Scientist: The target is a bacterial thioredoxin-dependent peroxiredoxin.

Target sequence: MNRRQFIRRLAAFGALLLAPRPTKALGGPLPSIDQRAPDFSLPGTVRGQQDQDIWSLDQFRGRWIVLYFYPRDFTSGCTIEAHGFQQLNDQFEQSGASIVGISADGVDDHASFCSSEELDFLLLSDMDGRVSKAYGSWMAPYSLRHTFLIDPTGTIRQTWTGVRPTGHAKDVLETLKTLKDNALA

Starting minibinder: QTKKERKKERRKKMKELYKKVRKKRGDDDDDEDEEAFAEYFDEISDDEFDDYAFDDMYEAMQQELQ

Structure prediction before any mutation:
């Protein structure tokens, strides 16, 4: 195969990737960047705080939110991802951002996971998957691994889909810093 | 064992586990849902990181079935 034929194959492959996809959504419709983030009002837990049962999107008005979905507590990928966010949690807070994890696990499982893995950020329980589906992050009975960076007005400014746990939190933090720097320019 | 054969075997295993999880929960068995599930993992499983992501979801389903 000569170089010209190889390039033509790559061009045809690229054109196929741009073709319309089947209407059956994997995980549900994905909200767009610059779209209002889908609302939530969910039970959850924060280690050491047991006096608030329900958290909603509006409670974070004025702060950035790193909303990350994951399949199940105590799995190796979910644990690595959570540790990555925990290691940078102080830097996220210094940048005016709150980390919020979400899965279909119950609040008791989340409490055990936070205690066992020493996580200090909020975990939300989306047991029926309605919120995960609204974010295009649902494959029943589990949430998919997507992350949404939501600004202080409740607008999505960045999305990551099919996330690799290792190094992800650092990528999100750098994006947050870049977006904040651009807003000040 | 080639990389292609390993990937095909892992996809088959994921599809089988997903079917069992959906059946255990009383959900209708839908071949299109099973195929969509497997295709999602193929999209995120194109490099070294894919083994890690596969293990995470595989582990979730195995814990559910226990």
């Amino acid at each position: 195969m000569n170089r010209r034929q190889f390039i033509r194959r790559l061009a045809a492959f690229g054109a196929l990737l741009l073709a319309p996809r089947p209407t059956k959504a994997l995980g549900g419709p994905l909200p767009s960047i610059d779209q209002r983030a889908p609302d939530f009002s969910l039970p959850g837990t924060v280690r050491g705080q047991q006096d608030q049962d329900i958290w909603s999107l509006d409670q974070f008005r004025g702060r950035w939110i790193v909303l990350y979905f994951y399949p199940r507590d105590f799995t190796s990928g979910c644990t690595i991802e959570a540790h990555g966010f925990q290691q940078l949690n102080d830097q996220f807070e210094q940048s005016g951002a709150s980390i919020v994890g979400i899965s279909a696990d119950g609040v008791d499982d989340h409490a055990s996971f936070c205690s066992s893995e020493e996580l200090d950020f909020l975990l939300l329980s989306d047991m029926d998957g309605r919120v995960s589906k609204a974010y295009g992050s649902w494959m029943a009975p589990y949430s998919l691994r997507h992350t949404f960076l939501i600004d202080p007005t409740g607008t999505i400014r960045q999305t990551w889909t099919g996330v690799r746990p290792t190094g992800h939190a650092k990528d999100v933090l750098e994006t947050l810093k870049t977006l904040k720097d651009n807003a000040l320019a | 064992q080639t990389k292609k054969e390993r990937k095909k075997e892992r996809r088959k295993k994921m599809k089988e586990l997903y079917k069992k999880v959906r059946k255990k929960r009383g959900d209708d068995d839908d071949d299109e849902d099973e195929e969509a599930f497997a295709e999602y993992f193929d999209e995120i499983s194109d490099d070294e990181f894919d083994d890690y992501a596969f293990d995470d979801m595989y582990e979730a389903m195995q814990q559910e079935l226990q």

Colleague: Every structure and effect on binding here is computed, with nothing measured in an assay.

Scientist: What does Ala60Ile do in the binder's third helix?

Colleague: Predicted binding stays about level, so the starting design remains the incumbent. Alanine touches target Arg72 and Tyr142, and isoleucine also reaches Pro71 and Thr75. However, the backbone hydrogen bond to Tyr142 goes, as do contacts from binder Glu59, perhaps offsetting the extra packing.

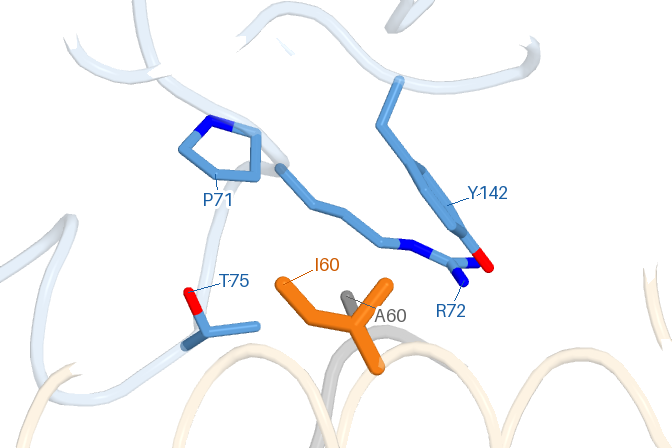
Ala60Ile, with the old side chain gray, the new one orange, and target Pro71, Arg72, Thr75 and Tyr142 blue. These views use one predicted model apiece and draw its polar contacts as dashes; the text follows the consensus of the predictions, so the two can differ.

Scientist: And Phe49Glu in a loop, with Glu59Thr in helix 3?

Colleague: The pair is computed to be neutral and is not kept. Position 49 has no lasting contact either way. Threonine preserves packing against target Thr75 but loses the hydrogen bond to Ser76's backbone. Binder Asp56 takes up that bond in a shifted pose, which may compensate.

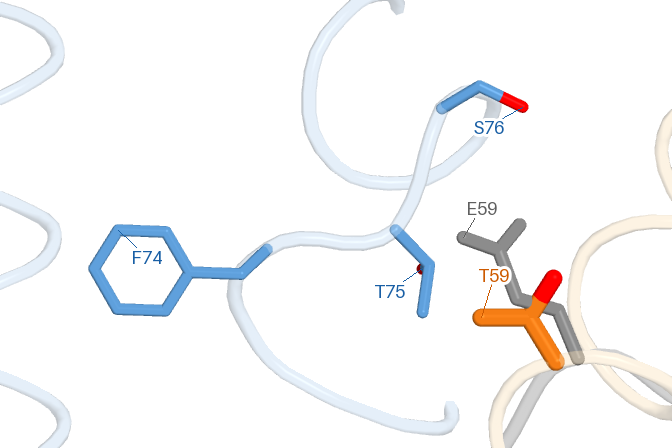
Glu59Thr beside target Phe74, Thr75 and Ser76.

Scientist: What about Tyr18Leu in helix 1 and Phe37Met in helix 2?

Colleague: That scores about the same, so the incumbent stays. Leucine retains target Met139 but gives up tyrosine's packing and hydrogen bond with Ala140, while position 37 lets go of Met139. Binder Met57 gains target Leu144, though that hardly explains why the losses cost so little.

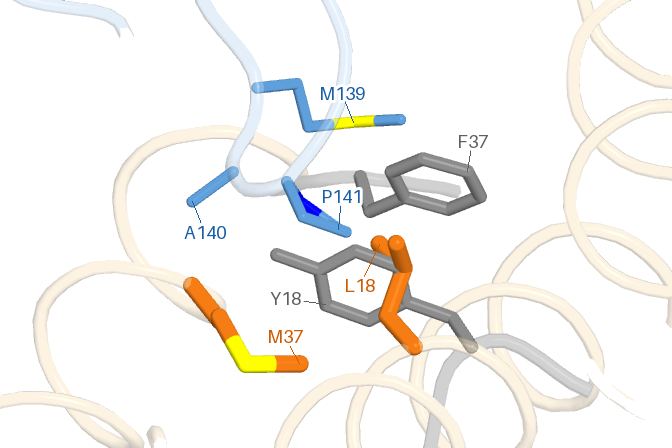
Tyr18Leu and Phe37Met near target Met139, Ala140 and Pro141.

Scientist: Suppose helix 3 takes Tyr52Glu, Ala53Tyr, Ala60Ile and Gln63Lys.

Colleague: The modelled interaction gets stronger, making this the incumbent. Position 52 moves from target Pro165 to Arg164, which the new tyrosine grazes. Isoleucine rests against target Pro71, Thr75 and Tyr142, and position 63 trades a hydrogen bond with Arg72 for one with Phe74's backbone. This round alone cannot divide the credit.

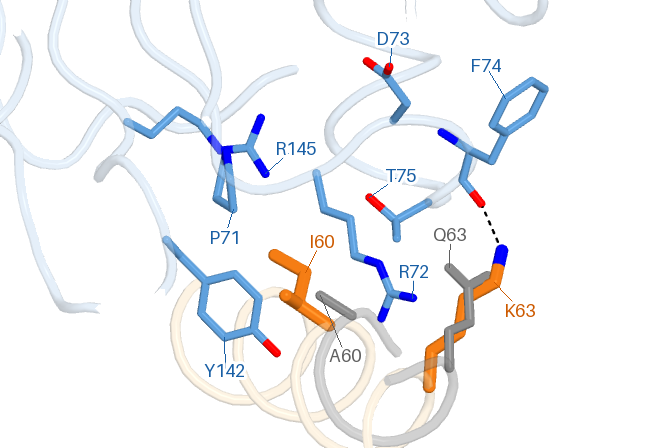
Ala60Ile and Gln63Lys with target Pro71, Arg72, Phe74, Thr75 and Tyr142.

Scientist: What happens with the reversal Ile60Ala alone?

Colleague: It is predicted to impair binding, so isoleucine stays. Alanine's backbone hydrogen-bonds to target Arg72 and Tyr142, but its methyl group misses Pro71 and Thr75, and binder Lys63 loses its bond to target Phe74. Larger nonpolar bulk seems useful here, although its neutrality in the starting design suggests it depends on the accompanying mutations.

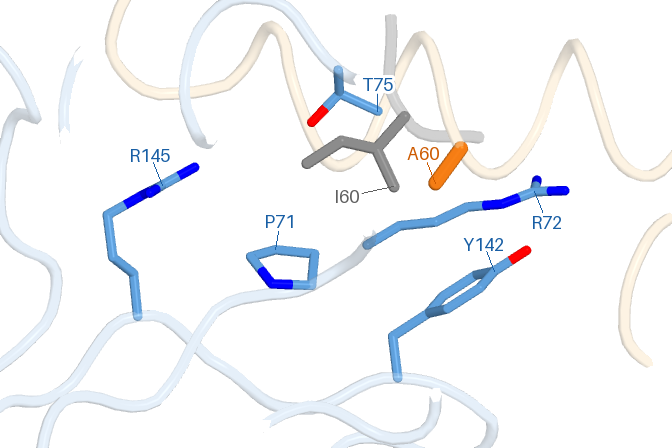
Ile60Ala facing target Pro71, Arg72, Thr75 and Tyr142.

Scientist: And Ile60Ala together with Arg22Met, Glu48Asp and Tyr53Asn?

Colleague: That is a poorer predicted binder and is set aside. Position 60 again loses target Pro71 and Thr75. In helix 1, methionine only brushes target Ala140, where arginine packed. Loop residue 48 loses its backbone bond to target Arg164, and the asparagine makes only glancing contacts.

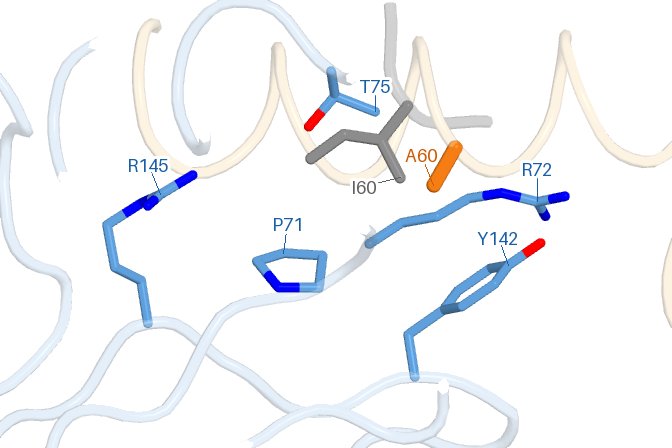
Ile60Ala among target Pro71, Arg72, Thr75, Tyr142 and Arg145.

Scientist: How does Tyr58Lys fare in helix 3?

Colleague: Predicted binding is essentially unchanged, and tyrosine is retained. Neither side chain steadily engages the target, which may explain the tolerance, although the pose shifts and binder Glu64 loses its hydrogen bond to target Tyr142.

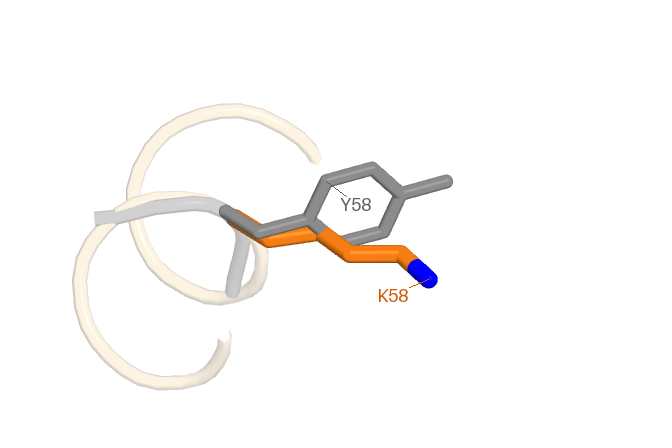
Tyr58Lys, with no target residue near enough to draw.

Scientist: What of Glu32Met and Tyr40Val in helix 2, plus Met57Val and Ile60Val in helix 3?

Colleague: They are computed to be strongly unfavorable and are dropped. In the incumbent, Tyr40 lies against target Leu26 and Ile60 covers the patch around target Pro71, while Glu32 and Met57 make faint contacts. Smaller valines might leave gaps, but the variant cannot be placed reliably, so its contacts are unknown.

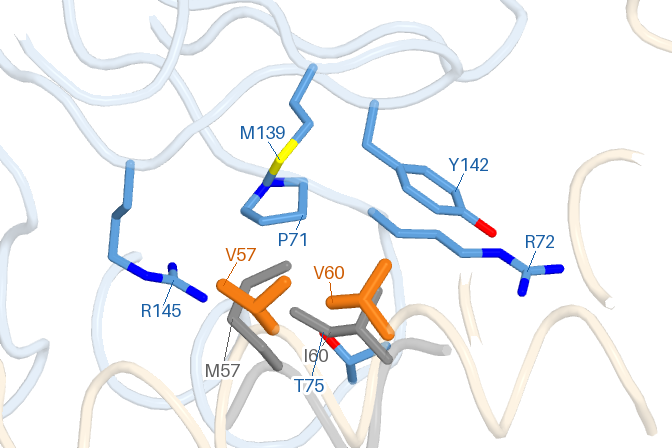
Ile60Val and Met57Val with target Pro71, Thr75, Met139 and Tyr142.

Scientist: And Glu32Met with Glu64Trp, near the end of helix 3?

Colleague: This scores far below the incumbent, which stands. Glu64 makes a salt bridge with target Arg72 and a hydrogen bond with Tyr142, and bulky, uncharged tryptophan cannot supply that charge pairing. Yet no trustworthy pose emerges, and both rounds with this problem share Glu32Met, so either mutation could be responsible.

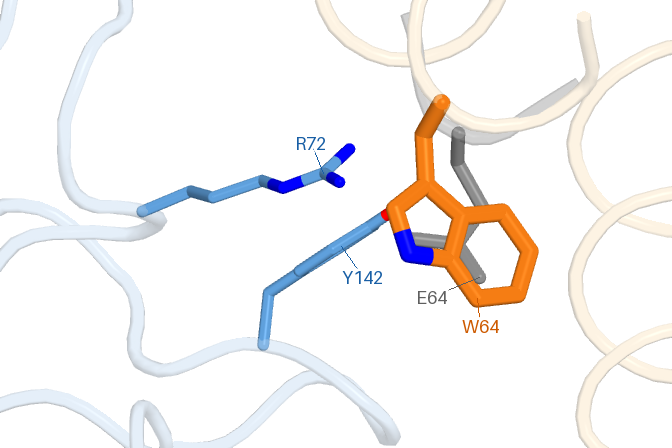
Glu64Trp laid onto the earlier pose, beside target Arg72 and Tyr142.

Scientist: What about Glu64Asp, with Asp27Ile in the loop after helix 1?

Colleague: The pair is predicted to improve binding and is carried forward. Aspartate keeps the salt bridge to target Arg72 and the hydrogen bond to Tyr142, and packs against both. Position 27, previously without a stable partner, now lies on target Ala140 and Pro141, a nonpolar surface suited to isoleucine. Either mutation could supply the gain.

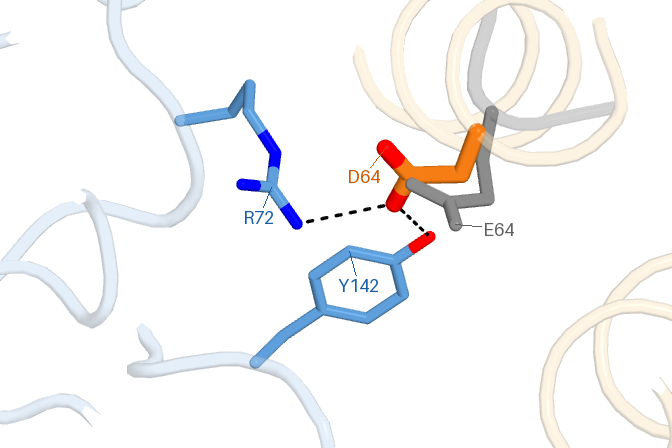
Glu64Asp next to target Arg72 and Tyr142.

Scientist: What does Ala38Asp do in helix 2?

Colleague: It gives a better predicted binder, the new incumbent. Neither residue holds a target contact, so there is no direct explanation. The effect may come through a shifted pose, in which binder Tyr18, Glu48 and Met57 gain target Met139, Arg164 and Pro71 respectively, though some other packing is lost.

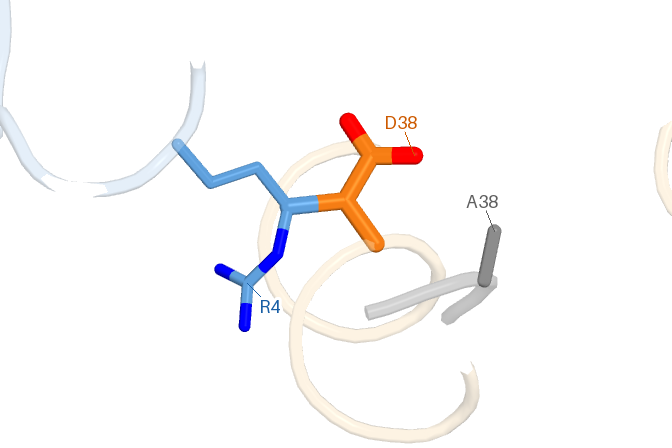
Ala38Asp near target Arg4, with the old binder laid onto the new pose.

Scientist: How about Arg22Met, Glu35Ala, Tyr53Phe and Ile60Ala, spread over all three helices?

Colleague: The modelled interaction gets weaker, so none is kept. Methionine loses arginine's hydrogen bond to the backbone of target Ala140, and position 35 loses a salt bridge with target Arg4. As the pose shifts, ring 53 moves from target Gly162 and Arg164 to Leu26, Met139 and Leu144. Position 60 again forfeits target Pro71 and Thr75, a plausible part of the cost.

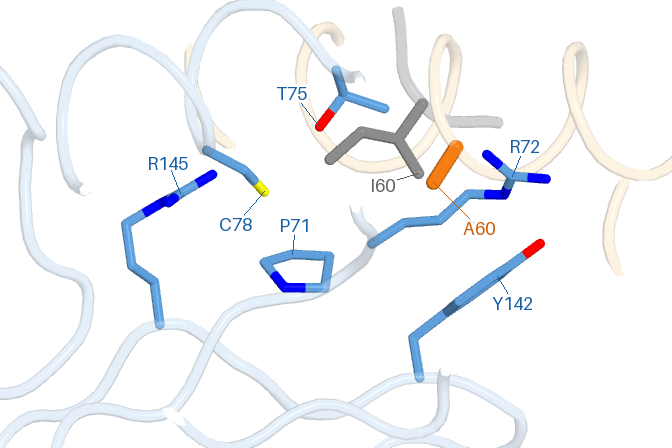
Ile60Ala with target Pro71, Arg72, Thr75, Cys78 and Tyr142.

Scientist: And Ile27Pro and Glu48Asp in the loops, with Glu39Asp and Glu43Leu in helix 2?

Colleague: That scores below the incumbent and is discarded. Leucine finds target Lys24 in an altered pose, while position 39 stays unengaged. Proline gives up isoleucine's packing against target Pro141, and residue 48 merely skims target Arg164 instead of hydrogen-bonding to it. Such losses may outweigh the new packing.

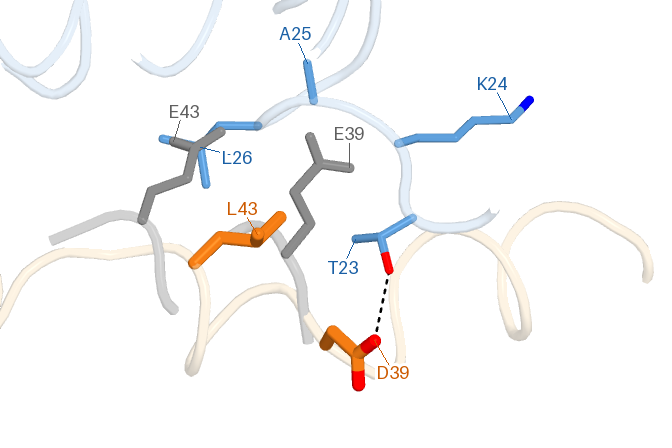
Glu39Asp and Glu43Leu near target Lys24, Ala25 and Leu26, with the old binder laid onto the new pose.

Scientist: What comes of Asp31Glu and Glu43Gln, both in helix 2?

Colleague: They are computed to be favorable and join the incumbent. Glutamate 43 had no consistent partner, whereas glutamine packs against target Leu26 and hydrogen-bonds to Thr161. Its neutral amide can both donate and accept hydrogen bonds. Position 31 remains unengaged, making glutamine the likelier contributor, though it is not tested alone.

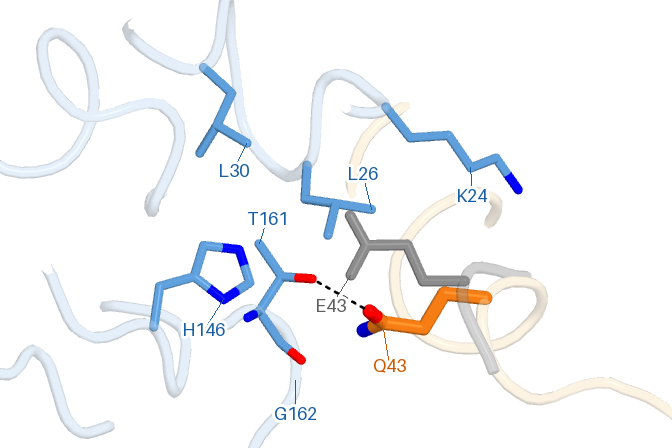
Glu43Gln among target Lys24, Leu26, His146, Thr161 and Gly162.

Scientist: And Tyr18Phe, Glu39Asp, Gln43Tyr and Met61Leu, across the helices?

Colleague: The modelled interaction gets much weaker, and the incumbent stays. Phenylalanine lacks tyrosine's hydroxyl and loses the bond to target Ala140's backbone, as does binder Asp33. The shorter aspartate at 39 scarcely reaches target Leu26, where glutamate packed. Tyr43 still bonds to target Thr161, and Leu61 still meets target Tyr142. Position 18 lost its bond earlier without evident cost, so that alone may not explain the drop.

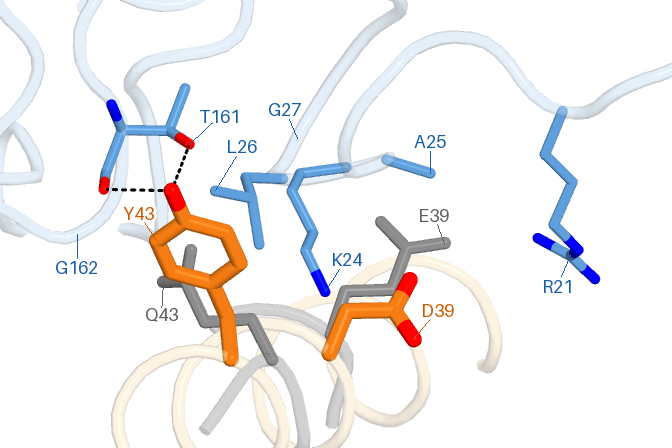
Gln43Tyr and Glu39Asp near target Lys24, Leu26, Thr161 and Gly162.

Scientist: Which design comes out best overall?

Colleague: The incumbent carrying Asp27Ile, Asp31Glu, Ala38Asp, Glu43Gln, Tyr52Glu, Ala53Tyr, Ala60Ile, Gln63Lys and Glu64Asp. It is a far better predicted binder than the start, with a confidently modelled interface.

Final sequence: QTKKERKKERRKKMKELYKKVRKKRGIDDDEEDEEAFDEYFDQISDDEFDDEYFDDMYEIMQKDLQ

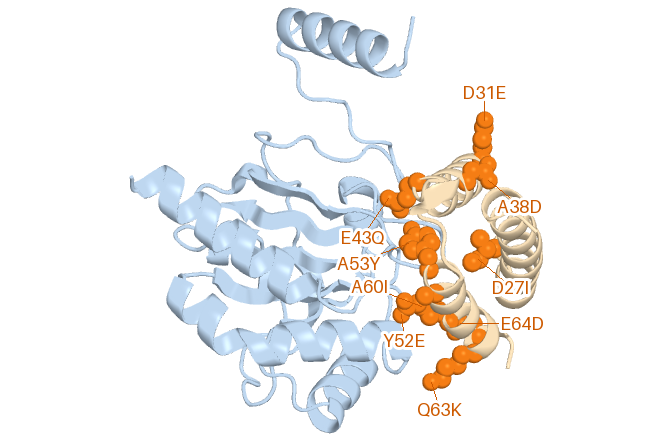
The final complex, with the target pale blue, the binder pale orange and the mutated side chains as orange spheres.

Scientist: What does this target want from a binder?

Colleague: The predictions favor nonpolar packing bordered by polar partners. The clearest case is isoleucine at binder position 60, against target Pro71, Arg72, Thr75 and Tyr142, alongside the other helix 3 mutations. Acidic side chains at 64 and 56 pair with target Arg72 and Arg145. Binder Tyr18, Val21, Ile27 and Phe37 cover the target loop from Met139 to Tyr142, and glutamine at 43 reaches target Leu26 and Thr161. Aspartate at 38 is also favored, apparently indirectly.

The predictions discourage shrinking Ile60 to alanine in this setting. With less certainty, because the mutations came in groups, they also argue against methionine at 22 or 32, proline at 27 and tryptophan at 64.